Mutating a minibinder against RecX

The target is the regulatory protein RecX from Thermodesulfobacteriales, or possibly one domain of it. The site is a mostly helical patch near its C-terminus, where hydrophobic side chains sit among charged and polar ones.

Target sequence: MTFDDEREKPSWREIDKMRDRSAHTRNRRDETALESALKDKWVKERYLKEVEKLFAGKKGTPEHDKALSRIHKSYGTNRFNKAVRDYVKEYGIPEDWGTLILLLDHKDAEIVCEAMKALKGLYPSKGPVEKQGFLSKVRVLSITAKSEKIQEEAMALLDELRA

The starting minibinder, 76 residues long: MRLTRAERRRQRQFGRPYRHLSARERMRELKREAREAAARAEANGGPLSPRDQEFLDYAWDVAWRDWQARRARRAR

Modelled complex:
């Protein structure tokens, strides 16, 4: 961006990334009250786990990690489609590249299209091998998808990223 | 729309089995073969073979032009 407006708008997106990492949305009053208790090993461990939850939200919990793992473990089996639907219902679209790539094989067109949009957003930050793998999968989708919605999204994405 | 040099090369390399099929029949066969190529890559744990990659380049040439033609008809 050649203007201050674009710098401010990337600032909003950077704040979203920092909020995803939980760095700057914290309320320090709770931290101050608990600092004197951190010397107790037991209280310290509980305090740190609660702080991680507050800054990471639902997606920073062991329950989330287990649900995410079920997507990966079920990939290629009859259980994959349900594992993904269950995850998305509770947590929304996954945020990591590796899981989003797997979602491109889901049978629900809405989930596939949302995964493509999320992957497109991450695309500029990826290396050449990851980019090529993604484009190959989208190319296969554009050829093979039974859903017209998926085909339209895939074709539009390929057209945009080729230029 | 004219084929590029690369598209003509791929058509010569891969197009003969589909030469006498209608456009709909060709697209159906290309979809089936693309699914098989994707399945082979998955079974091998990773990337498409070089041959499958070149085939998918050809299949995409055909699918892209079919999609452009369909989009043009919807726009009147």
């Amino acid at each position: 961006m050649t203007f201050d407006d674009e710098r401010e708008k990337p600032s909003w997106r950077e704040i979203d990334k920092m909020r995803d990492r939980s760095a700057h949305t914290r309320n320090r009053r709770d931290e101050t009250a608990l600092e004197s208790a951190l010397k107790d090993k037991w209280v310290k461990e509980r305090y740190l786990k609660e702080v991680e939850k507050l800054f990471a939200g639902k997606k920073g919990t062991p329950e989330h990690d287990k649900a995410l793992s079920r997507i990966h473990k079920s990939y290629g089996t009859n259980r994959f489609n349900k594992a993904v639907r269950d995850y998305v219902k509770e947590y929304g679209i996954p945020e990591d590249w590796g899981t989003l790539i797997l979602l491109l094989d889901h049978k629900d067109a809405e989930i596939v299209c949302e995964a493509m949009k999320a992957l497109k957003g991450l695309y500029p930050s990826k290396g050449p091998v990851e980019k090529q793998g993604f484009l190959s999968k989208v190319r296969v989708l554009s050829i093979t998808a039974k859903s017209e919605k998926i085909q339209e999204e895939a074709m539009a994405l390929l057209d945009e990223l080729r230029a | 729309m004219r084929l590029t040099r690369a598209e003509r090369r791929r058509q010569r390399q891969f197009g003969r089995p589909y030469r006498h099929l209608s456009a709909r029949e060709r697209m159906r066969e290309l979809k089936r073969e693309a699914r098989e190529a994707a399945a082979r890559a998955e079974a091998n744990g990773g990337p498409l073979s070089p041959r499958d990659q070149e085939f998918l380049d050809y299949a995409w040439d055909v699918a892209w032009r079919d999609w452009q033609a369909r989009r043009a008809r919807r726009a009147r």

Every structure and outcome here comes from computational prediction, with nothing measured in the lab. Each mutant is made from the best design so far, which I call the baseline, and compared with it.

Mutant 1. Leu30→Glu puts an acid on the binder's second helix, where the leucine only grazes target Ile143. The predicted result for binding is a large loss relative to the baseline. The mutant cannot be placed reliably on the target, so there are no new contacts to read. So slight a contact hardly explains the loss; the leucine may instead support the binder's own fold.

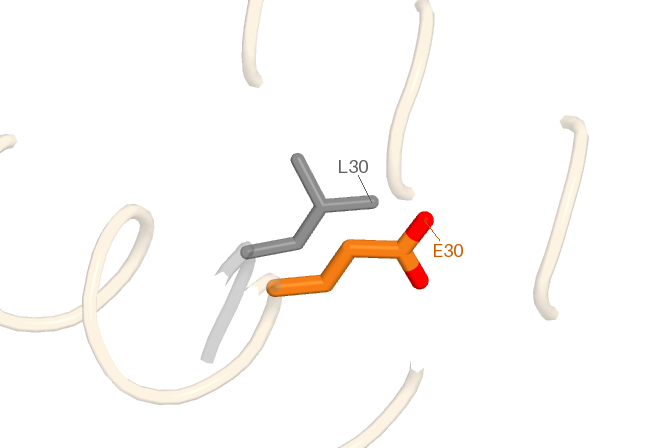
Leu30→Glu, with the old side chain gray and the new one orange; target residues, blue in these close-ups, are too distant to be drawn here. Dashes in these pictures mark polar contacts in a single prediction; only those that persist from model to model count as bonds in the text.

Mutant 2. Glu42→Phe replaces a second-helix residue that rests against target Tyr75, outside the main patch. This mutation is expected to weaken the complex severely, and no dependable binding geometry emerges. Pairing two aromatic rings can be favorable, but this position may need a polar or more flexible side chain.

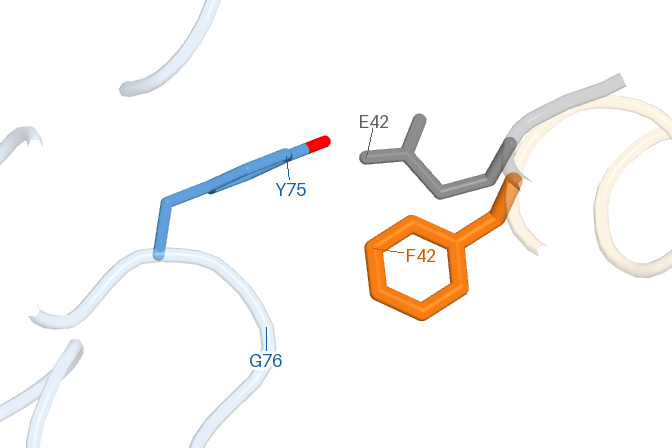
Glu42→Phe beside target Tyr75 and Gly76.

Mutant 3. Arg70→Tyr alters the binder's third helix, where the arginine hydrogen bonds to target Gln151. Under this mutation, predicted affinity goes down sharply, and the binder's placement becomes uncertain. Tyrosine can also hydrogen bond, but it is stiffer and lacks the positive charge that probably suits the target's nearby Glu148 and Glu152.

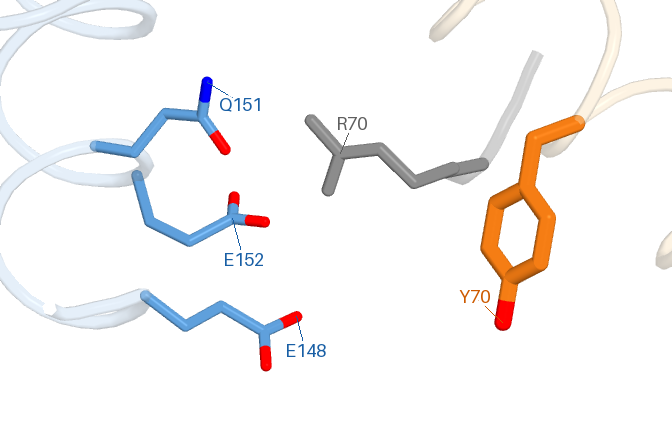
Arg70→Tyr laid onto the baseline's pose, with target Glu148, Gln151 and Glu152.

Mutant 4. Arg35→Tyr changes a second-helix residue that lies against target Thr144 and hydrogen bonds to its backbone. This mutant is predicted to bind far more loosely. Tyrosine still touches Thr144 but makes no hydrogen bond there. Elsewhere, binder Ala34 meets target Ile143, while binder Glu42 leaves target Tyr75. The likely lesson is that packing alone cannot replace arginine's hold on the backbone.

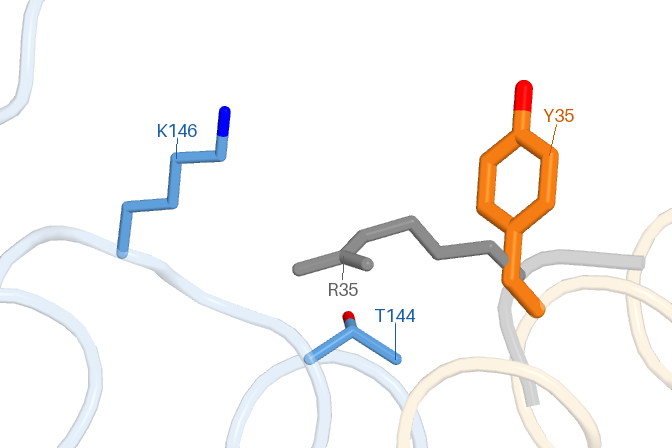
Arg35→Tyr with target Thr144 and Lys146.

Mutant 5. Lys31→Thr shortens a second-helix side chain that lies across target Ile143 and Thr144. As modeled, it appears to impair binding, though less severely than the preceding mutations. Threonine keeps the Thr144 contact and trades the packing against Ile143 for a hydrogen bond to that residue's backbone. That bond may not repay the loss of lysine's long aliphatic stem, and threonine is also a poorer helix former.

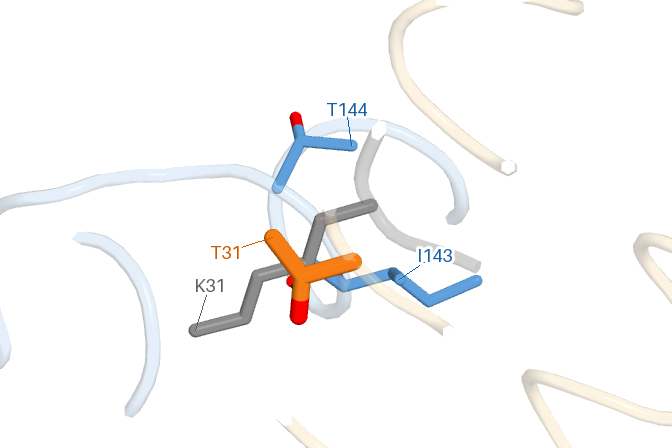
Lys31→Thr with target Ile143 and Thr144.

Mutant 6. Arg70→Thr puts a small polar residue in place of the arginine that bonds to target Gln151. For binding, the computed result is a large loss against the baseline, with no trustworthy arrangement of the two chains. Since a small residue fares as poorly as tyrosine, missing charge or reach seems a better explanation than crowding.

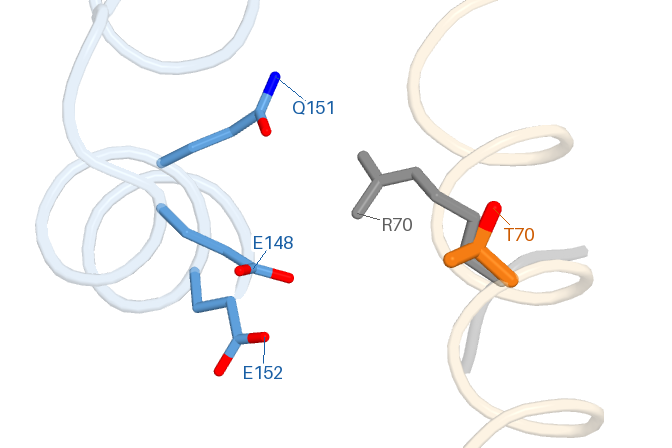
Arg70→Thr near target Glu148, Gln151 and Glu152.

Mutant 7. Leu30→Lys brings a positive charge to the position that just brushes target Ile143. Expect a much weaker complex from this one. The prediction settles on no convincing binding mode. With both charges faring badly, the leucine's hydrophobic character is probably what matters, perhaps for holding the binder's helices together, although the target contacts cannot show that.

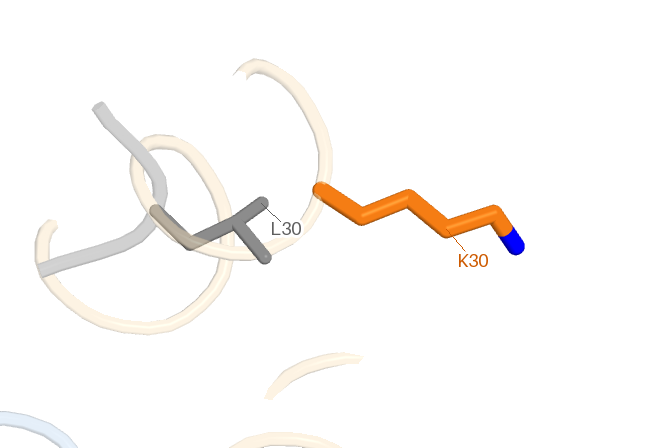
Leu30→Lys laid onto the baseline's pose, with no target residue near enough to draw.

Mutant 8. Trp60→Phe shrinks a third-helix aromatic that sits against target Arg139, Leu158 and Arg162. With this mutation, modeled affinity goes up, and the mutant becomes the baseline. Phenylalanine keeps Arg139 and Leu158, gives up Arg162, and picks up target Ile143 and Met155, suggesting that the smaller ring fits the hydrophobic center better. The surrounding interface shifts too, which may contribute. Binder Lys31 now hydrogen bonds to target Gln151, and binder Ala59 and Trp64 reach target Ile143 and Arg162, respectively. Meanwhile, binder Glu42 leaves target Tyr75, binder Trp67 stops packing against target Glu152, and binder Arg70 loses its bond to Gln151.

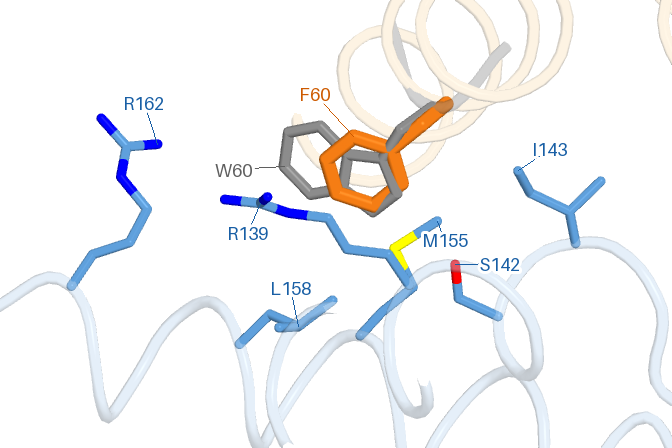
Trp60→Phe among target Arg139, Ser142, Ile143, Met155, Leu158 and Arg162.

Mutant 9. Arg19→Ala removes a charge from the binder's first helix, at a position with no lasting target contact. The mutant is predicted to bind about as well as the Phe60 baseline and is not carried forward. Alanine makes no steady contact either, and it presumably preserves the helix, leaving little to change at the interface.

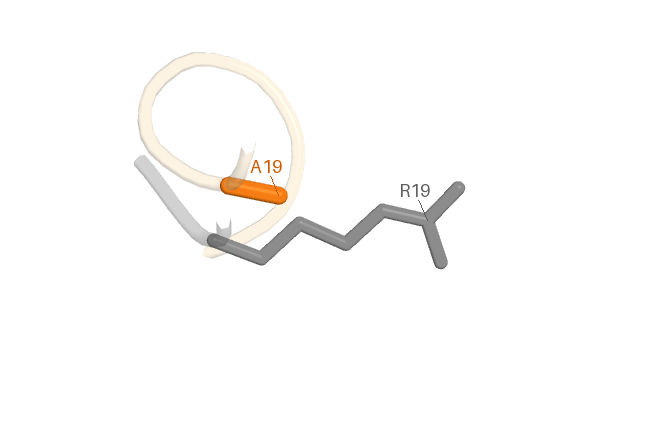
Arg19→Ala, with no target residue within drawing distance.

Mutant 10. Ala34→Phe enlarges a second-helix residue that touches target Ile143 in the current baseline. In the model, this appears to impair binding badly. The ring contacts target Val140 and Thr144 instead of Ile143. Binder Lys31 loses its bond to target Gln151, and binder Arg35 no longer packs against Thr144. My reading is that the ring is too bulky for the gap and displaces its neighbors.

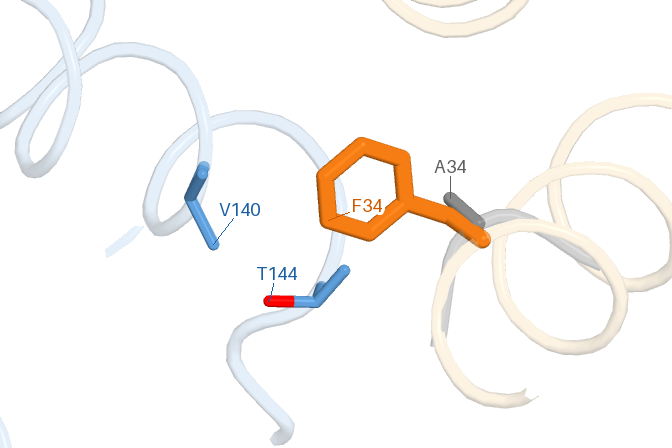
Ala34→Phe with target Val140 and Thr144, the old binder laid onto the new pose.

Mutant 11. Arg70→Leu replaces an arginine that, in the Phe60 baseline, forms a salt bridge with target Glu152. The binding prediction comes out far below the baseline, and the complex is too uncertain to assign contacts. Leucine is a good helix former, so poor helix propensity is unlikely to be the shared problem at this position. What tyrosine, threonine and leucine all lack is a positive charge to face the target's acids.

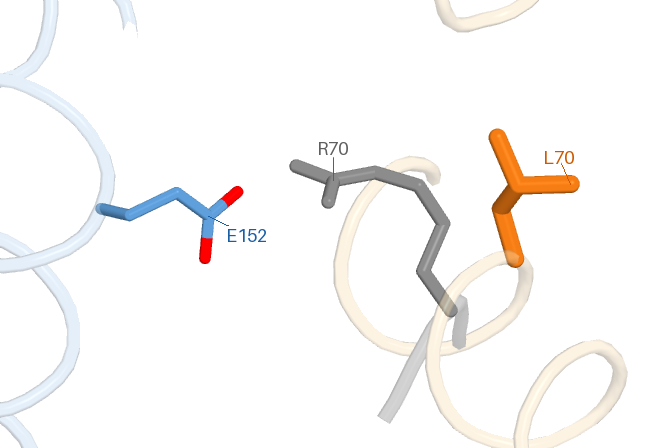
Arg70→Leu laid onto the baseline's pose, beside target Glu152.

Mutant 12. Gln68→Arg changes a third-helix residue that hydrogen bonds to target Asp159. It is expected to leave the strength of the complex about unchanged, so the baseline keeps glutamine. Despite the nearby acid, arginine finds no stable partner, while binder Arg35 gains a contact with target Lys146. The original bond probably contributes little, or its loss is offset, and target Arg162 may discourage another positive charge here.

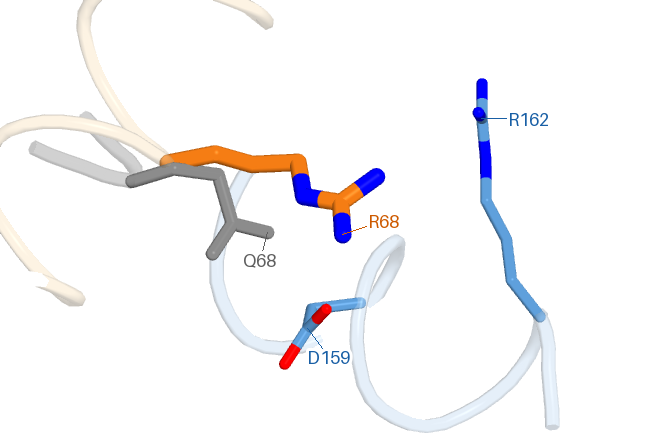
Gln68→Arg near target Asp159 and Arg162.

Mutant 13. Arg35→Tyr returns, now in the Phe60 background. Here the arginine rests on target Thr144 and hydrogen bonds to the backbones of Thr144 and Ala145, but also sits near the like charge of target Lys146. Under the mutation, computed affinity drops steeply. Tyrosine retains only the Thr144 packing, and binder Lys31 loses its bond to target Gln151. In both backgrounds, then, the backbone bonds seem important, apparently outweighing any relief from charge repulsion.

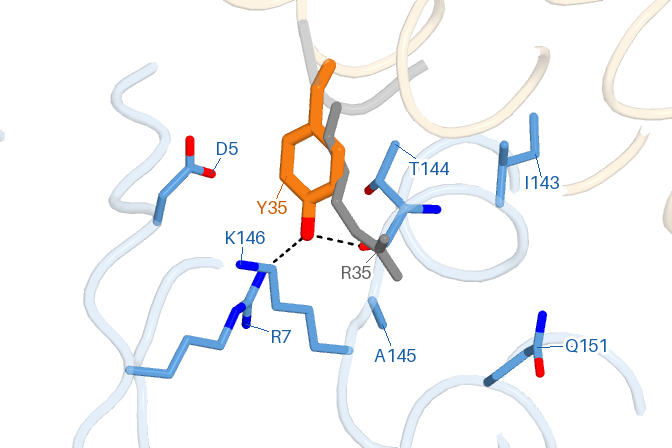
Arg35→Tyr with target residues including Ile143, Thr144, Ala145, Lys146 and Gln151.

Mutant 14. Ala59→Val adds two methyl groups to a third-helix residue that touches target Ile143. This version is predicted to bind more tightly and becomes the baseline, carrying both Val59 and Phe60. Valine stays against Ile143, and binder Leu56 now joins it there. The modest extra bulk probably makes the hydrophobic packing snugger, enough to offset valine's lower preference for helices.

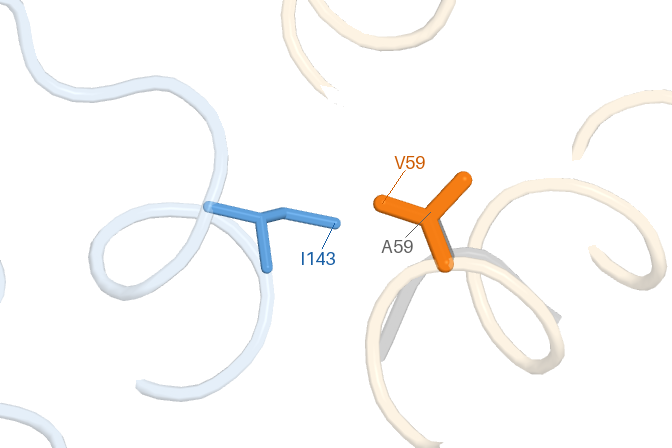
Ala59→Val beside target Ile143.

Mutant 15. Ala41→Gly strips the methyl group from a second-helix position that has no persistent target contact. Modeled binding appears essentially unaffected, and the mutation is not kept. Glycine likewise has no regular partner, while at target Ile143 binder Ala34 gains a contact and binder Leu56 loses one. Any added flexibility seems to be tolerated here.

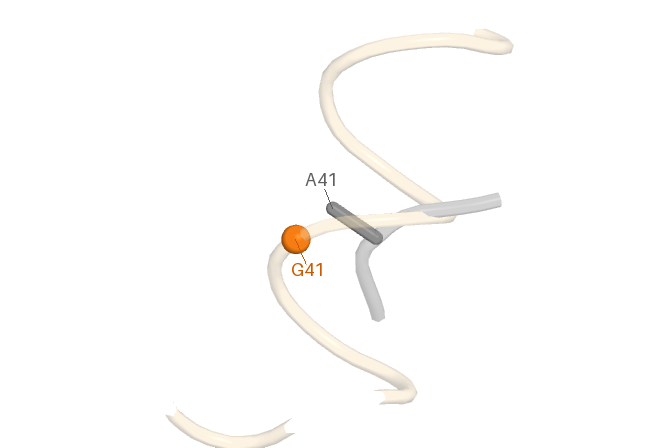
Ala41→Gly, with no target residue close enough to show.

Mutant 16. Trp67→Asn removes a large third-helix ring that hydrogen bonds to target Glu152 and covers target Met155, Ala156 and Asp159. The predicted result is a large loss of binding relative to the baseline, with no reliable placement on the target. Asparagine can donate a hydrogen bond, but it probably has neither the reach nor the broad surface to stand in for the indole.

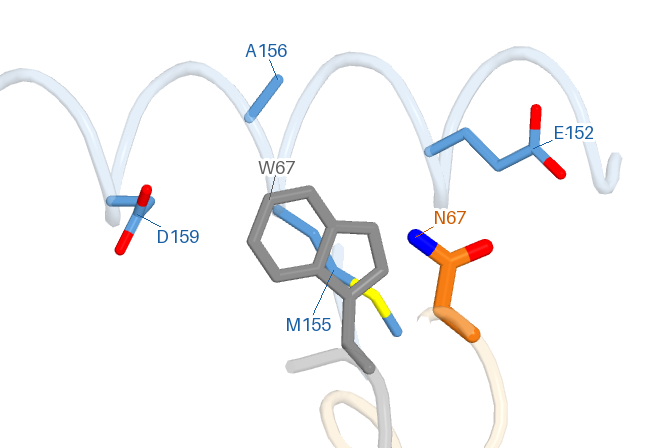
Trp67→Asn with target Glu152, Met155, Ala156 and Asp159.

The best design overall carries Ala59→Val and Trp60→Phe. It is predicted to bind far better than the starting design, and its interface is modeled with confidence.

Final sequence: MRLTRAERRRQRQFGRPYRHLSARERMRELKREAREAAARAEANGGPLSPRDQEFLDYVFDVAWRDWQARRARRAR

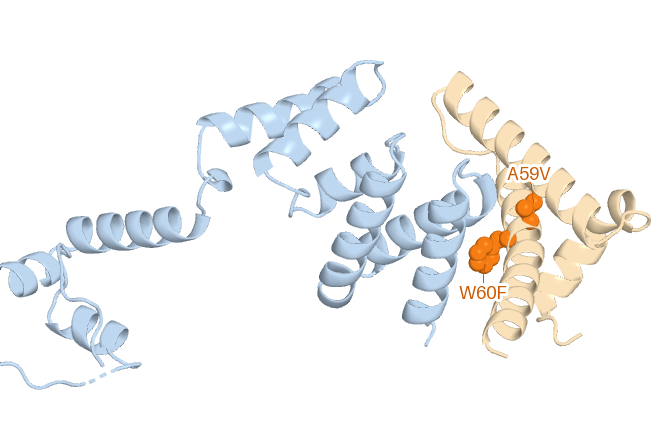
The whole final complex, with the target pale blue, the binder pale orange, and binder Val59 and Phe60 as orange spheres.

For this target, the predictions favor a closely fitted hydrophobic center supplied by the binder's third helix. Binder Leu56 and Val59 cover target Ile143, while Phe60 lies against target Arg139, Met155 and Leu158. Binder Trp64 and Trp67 extend that surface over target Met155 and Asp159, with Trp67 also bonding to target Glu152. Size has to suit each binder position: valine is preferred to alanine at 59, phenylalanine to tryptophan at 60, and tryptophan to asparagine at 67.

Around that center, the predictions favor long, positively charged side chains. Binder Lys31 hydrogen bonds to target Gln151, Arg35 holds the backbone of target Thr144, and Arg70 pairs with target Glu152. Salt bridges from binder Asp57 to target Arg139 and from binder Arg71 to target Asp159 complete the modeled rim, although those two positions, like Trp64, are untested by mutation.

The changes to avoid, on these predictions, are neutral replacements for binder Arg70, tyrosine at 35, threonine at 31, a bulky ring at 34 and a small polar residue at 67. Charge at 30 and phenylalanine at 42 are also strongly disfavored, so a position with little target contact is not automatically free to change.